# Fitting a two-helix minibinder to a DUF4252 protein

The binder covered a mostly helical face of a DUF4252 domain-containing protein from a Flavobacteriia bacterium, along with neighboring strands and loops. None of these designs was made or assayed, so all structures and outcomes are computational predictions.

Target: MKNLASFLLLLLSFHSTGQGLKLTNAIVIAQFERPEDRYTIELNTTQILSNLGIKAQPSLNFLKQGANINNLTSDSLRENIKAKGYDTYLFVNVKGYDRKFKVSKAKINVSEILERESIYKIYRDESTSISFEFLFFKNNEMIFSDLIKVSNISNRDAVIKKYRKVLEARAQKKWIN

Starting binder: MSIVDEIFKEFNKISPDFIEELNKLIFKVAEKGKDSEEGKKIMDLIIKVYRAFYDVQDKLFSLR

Each design added mutations to the reference, meaning the best binder up to that point.

## The middle of helix 2 and its neighbors

Tyr50Ala, Tyr54Phe and Phe61Tyr, all in helix 2, together ranked far higher than the start and became the reference. Tyr50 had touched target Tyr39, Leu43, Pro58 and Leu60, whereas alanine touched only Leu43. Phe54 gave up tyrosine's hydrogen bonds to the target backbone but still packed against target Leu43, Thr46 and Pro58. Position 61 kept only target Lys55. This largely nonpolar patch may prefer less bulk and fewer hydroxyls, though no mutation was tried alone.

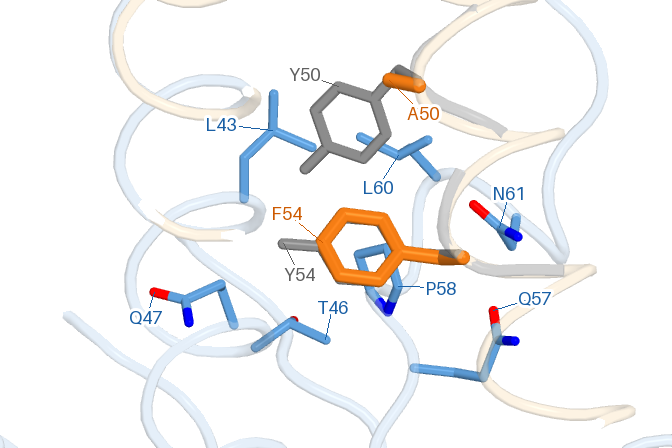
Tyr54Phe and Tyr50Ala near target Leu43, Thr46, Pro58 and Leu60, with old side chains gray, new ones orange and target residues blue. Dashes in these pictures mark polar contacts in a single prediction; the description keeps to bonds found in a majority of the models.

Ala50Arg with Phe54Leu ranked far lower. The binder could not be placed reliably, but a long, charged arginine plausibly fitted poorly beside target Leu43, and leucine offered less surface than the ring.

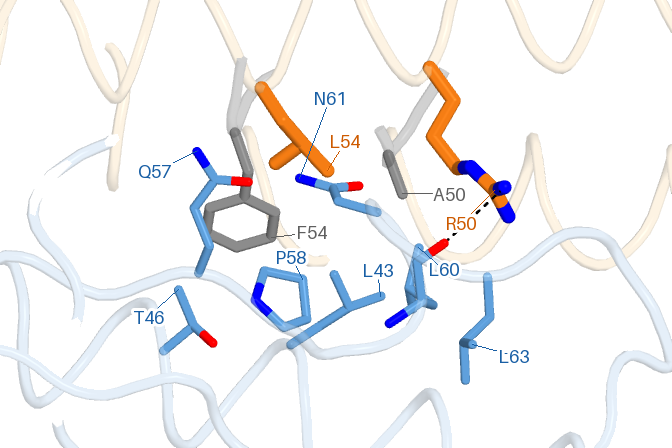
Phe54Leu and Ala50Arg near target Leu43, Thr46, Pro58 and Leu60.

Asn23Pro, Glu31Asp and Phe54Gln were predicted to be strongly deleterious, leaving the binding mode uncertain. Proline could have distorted helix 1 where Asn23 had hydrogen-bonded to target Asn44, while glutamine made a nonpolar contact polar.

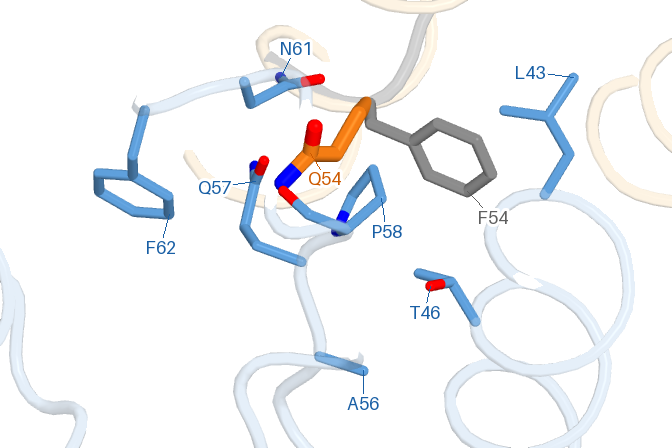
Phe54Gln, laid onto the reference pose, near target Leu43, Thr46 and Pro58.

The design with Glu31Asp, Ile47Tyr and Arg51Gln ranked lower. Asp31 kept the salt bridge to target Arg156, and Tyr47 added target Leu60 and Gln65 to its Tyr39 contact. However, the shorter Gln51 lost arginine's hydrogen bond to the backbone of target Leu63, and binder Ile26 and Met43 left target Tyr39, perhaps displaced by the new ring.

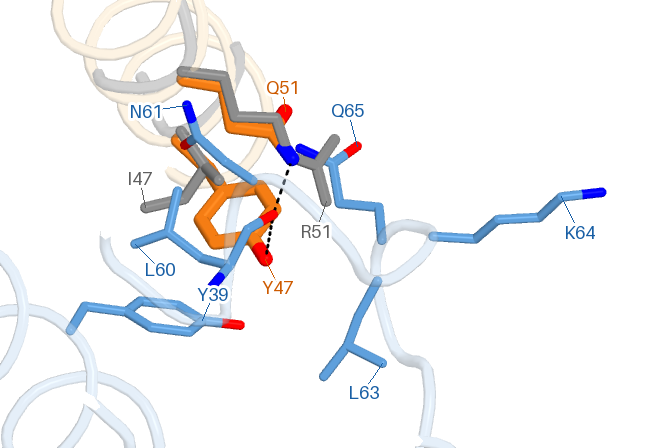
Arg51Gln and Ile47Tyr near target Tyr39, Leu60, Leu63 and Gln65.

## The ends of the interface

Glu31Leu, Ala50Ile and Asp58Asn ranked far lower. Removing the two acids broke salt bridges at opposite ends of the site, from position 31 to target Arg156 and from position 58 to target Lys55. Those losses may have outweighed the contact Ile50 gained with target Leu60.

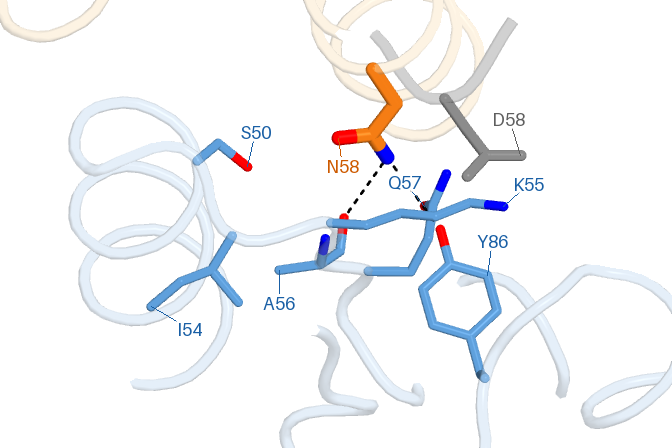
Asp58Asn near target Lys55, Ala56, Gln57 and Tyr86.

Pairing Ala30Ser with Tyr61Ile was predicted to be deleterious. Ser30 still touched target Glu36, and Ile61 added target Ser50 and Gly53 to its Lys55 contact. The cost may have lain in helix 1, where Asn23 lost its bond to target Asn44 and Phe27 left target Thr40 and Ile160.

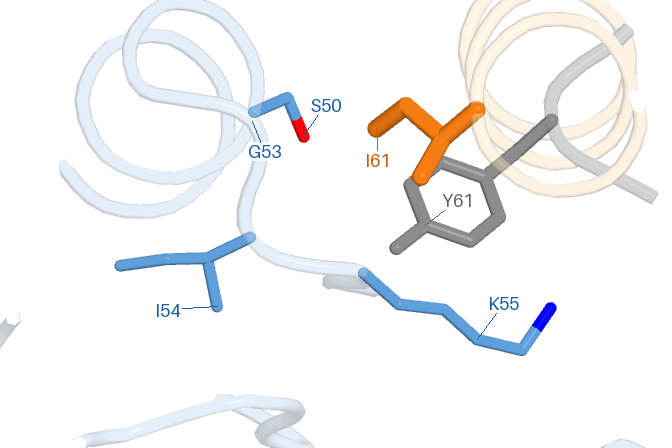
Tyr61Ile near target Ser50, Gly53 and Lys55.

Asn23Gln, Phe27Trp and Phe54Ile together ranked lower. Gln23 kept the bond to target Asn44. The larger Trp27 hydrogen-bonded to target Thr40 but traded Ile160 for the charged Arg34 and Asp37. Ile54 no longer reached target Leu43 or Gln47, suggesting that a branched chain covered this patch less well than a ring.

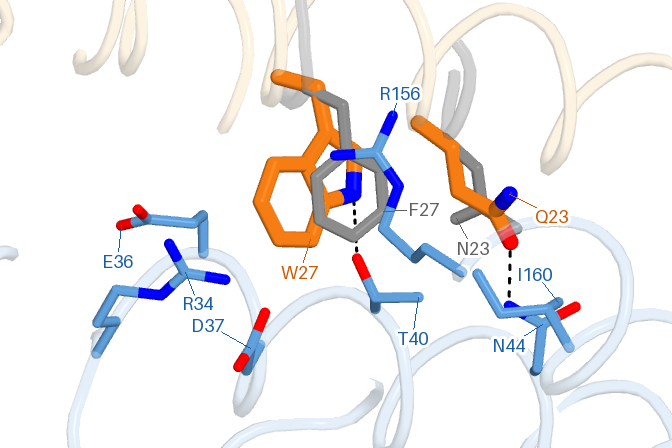
Phe27Trp and Asn23Gln near target Glu36, Thr40, Asn44, Arg156 and Ile160.

A large drop in rank followed Pro16Ile, Met43Ala and Asp58Thr. Ile16 lost proline's packing against target Gln47, and the small Ala43 only grazed target Tyr39. Thr58 touched target Lys55 but could not pair with its charge, and the hydrogen bond to target Tyr86 disappeared. Any of these losses could have contributed.

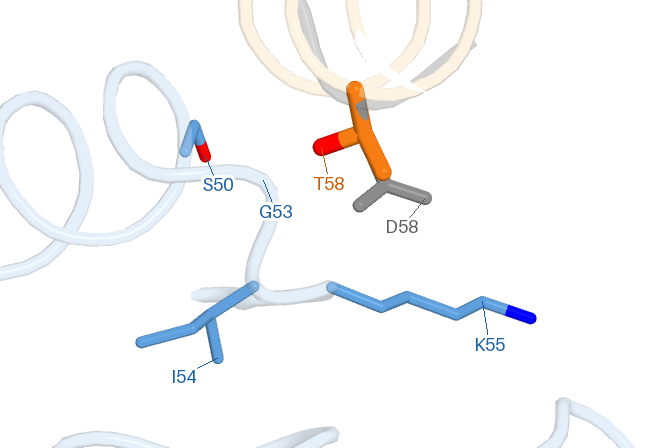
Asp58Thr near target Ser50, Gly53 and Lys55, with the old binder laid onto the new pose.

## Helix 1 and the polar contacts of helix 2

Ile19Asp, Asn23Gln and Arg51Thr were predicted to be highly deleterious. No dependable complex emerged. Ile19 had rested on target Leu43, Asn44 and Gln47, where burying a charge would probably be costly, and threonine was likely too short to replace arginine's backbone bonds.

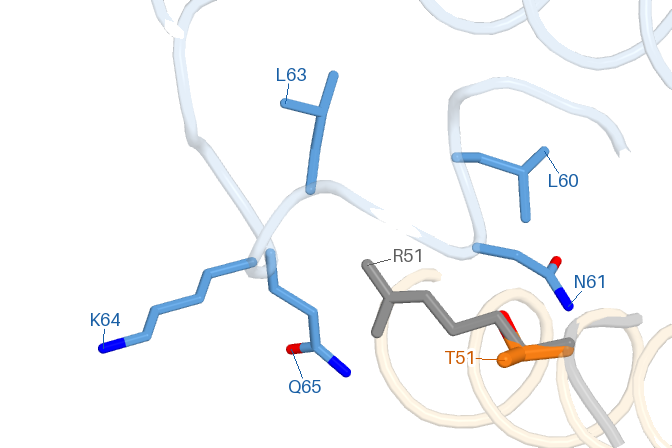
Arg51Thr, laid onto the reference pose, near target Leu60, Asn61 and Leu63.

Phe27Leu plus Asp44Asn ranked lower. Phenylalanine had spanned target Glu36, Thr40, Arg156 and Ile160, while the smaller leucine reached only Arg156. Asn44, in the binder's second helix, stayed in contact with target Gln65, so the lost ring seemed the likelier cause.

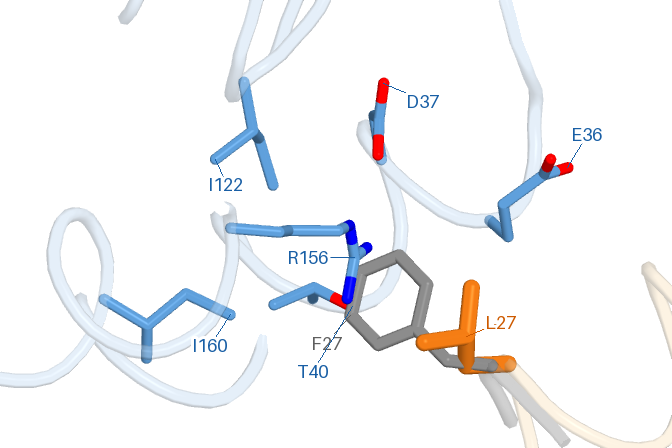
Phe27Leu near target Glu36, Thr40, Arg156 and Ile160.

Two serine substitutions, Asn12Ser and Asp44Ser, were predicted to be deleterious. Position 12, previously at the fringe, gained a backbone hydrogen bond with target Asn51, but Ser44 scarcely reached target Gln65. Binder Asn23 also lost target Asn44, and Phe27 lost Glu36 and Thr40, so the new bond may have come with a poorer fit farther along helix 1.

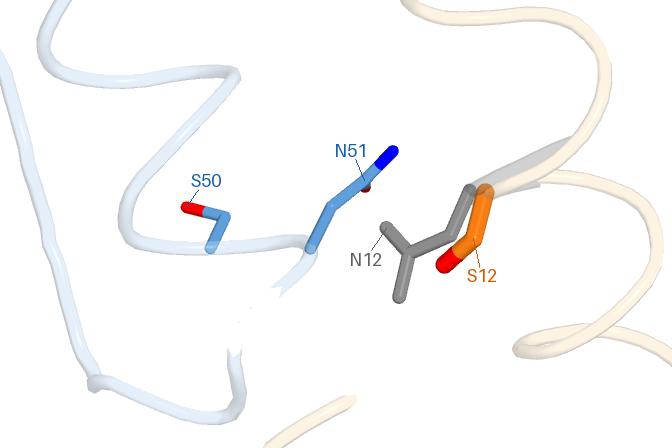
Asn12Ser near target Ser50 and Asn51.

With Glu31Gln and Asp58Glu, the design ranked lower. Glu58 preserved the links to target Lys55 and Tyr86, but uncharged Gln31 lost the salt bridge to target Arg156. That loss, along with Phe27 slipping off target Thr40 and Ile160, offered a plausible explanation.

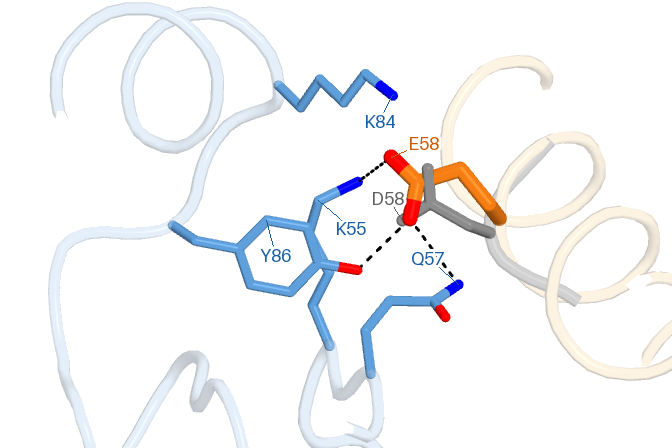
Asp58Glu near target Lys55, Gln57 and Tyr86.

Pro16Gly and Ile26Tyr ranked far lower. Tyr26 touched target Glu36 and Tyr39 just as isoleucine had, while Gly16 only brushed target Gln47. New contacts appeared elsewhere, so the contacts hardly explained such a drop. Glycine's flexibility may have loosened helix 1.

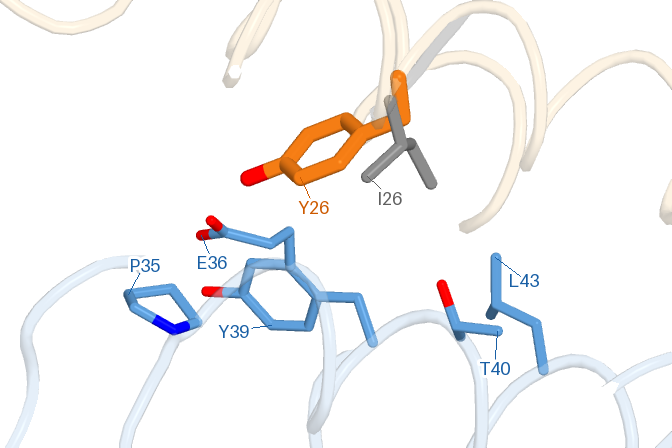
Ile26Tyr near target Glu36, Tyr39 and Thr40.

Ile7Val with Asn23Thr was predicted to be beneficial and became the new reference. Position 7 made no lasting target contact with either residue. Thr23 retained the hydrogen bond to target Asn44 and added packing against Thr40 and Ile160, as suits a side chain with both a hydroxyl and a methyl. Binder Glu20 also gained a salt bridge to target Arg164. Threonine was the likelier contributor, although it was never isolated.

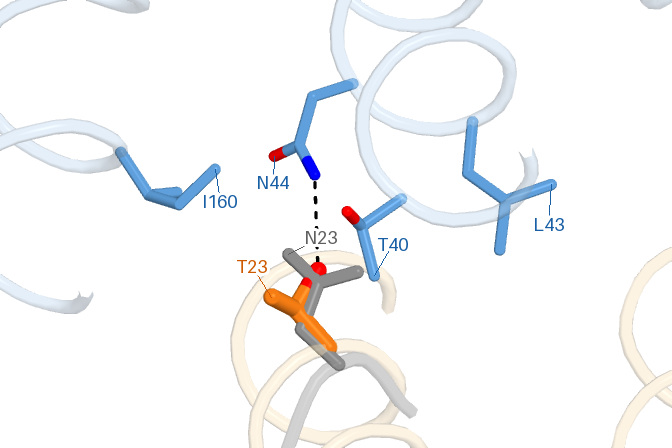
Asn23Thr near target Thr40, Asn44 and Ile160.

## Facing the target's strands

Ser15Ile, Asp58Gly and Tyr61Phe ranked lower than the updated reference. Ile15 still touched target Gln47, and Phe61 added target Gly53 and Ile54. Glycine, however, gave up the bonds to target Lys55 and Tyr86 and may have weakened helix 2.

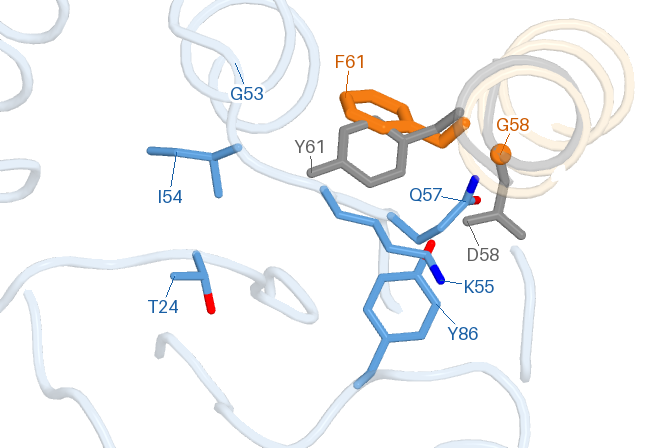
Tyr61Phe and Asp58Gly near target Gly53, Ile54, Lys55 and Tyr86.

Combining Ser15His, Arg51Leu and Asp58Asn was predicted to be deleterious. His15 stayed against target Gln47. Leu51 packed on target Pro58 and Asn61, but its nonpolar side chain could not replace arginine's bonds to the Leu60 and Leu63 backbone. Asn58 kept target Tyr86 but lost the Lys55 salt bridge. Both polar losses probably counted against it.

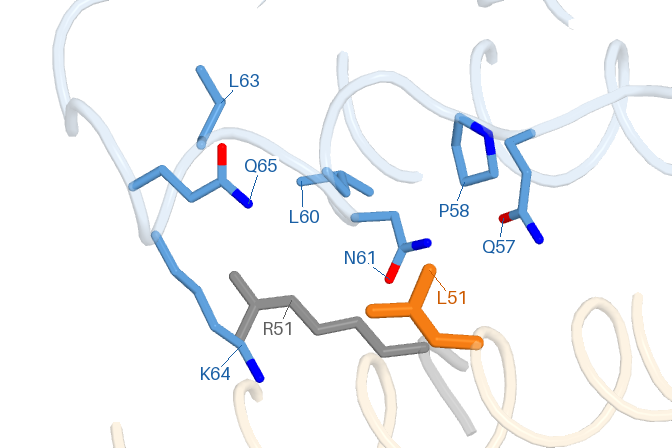
Arg51Leu near target Pro58, Leu60, Asn61 and Leu63.

## What this surface wants

The best design carried Ile7Val, Asn23Thr, Tyr50Ala, Tyr54Phe and Phe61Tyr. It ranked far higher than the start, with a confidently predicted interface.

Final binder: MSIVDEVFKEFNKISPDFIEELTKLIFKVAEKGKDSEEGKKIMDLIIKVARAFFDVQDKLYSLR

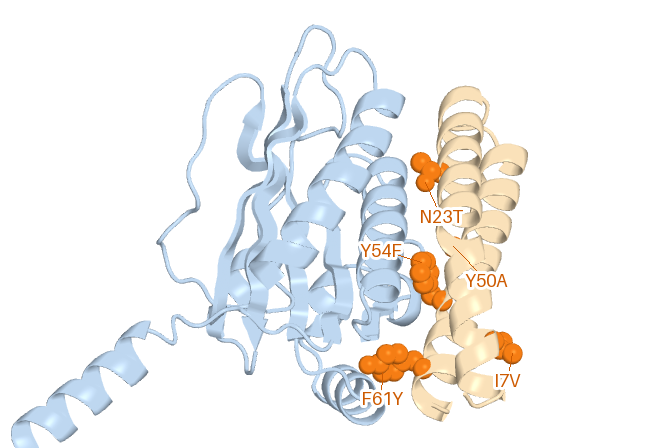
The final complex, with the target pale blue, the binder pale orange and side chains differing from the start as orange spheres.

Because mutations came in groups, individual preferences remain inferences. The predictions favor a nonpolar center around target Leu43, made of binder Ile19, a small Ala50 and the ring of Phe54. In helix 1 they favor Pro16 against target Gln47, the compact, partly polar Thr23 beside target Asn44, and Phe27 across target Thr40 and Arg156. In helix 2, Met43 and Ile47 cover target Tyr39, and Tyr61 rests on target Lys55.

Around that center, the predictions favor acids at binder positions 20, 31 and 58, facing target Arg164, Arg156 and Lys55 respectively, and a long hydrogen-bond donor, Arg51, reaching the backbone of target Leu60 and Leu63. They argue against charge or extra bulk in the center, replacing either phenylalanine, neutralizing Glu31 or Asp58, shortening Arg51, and adding proline or glycine within the helices.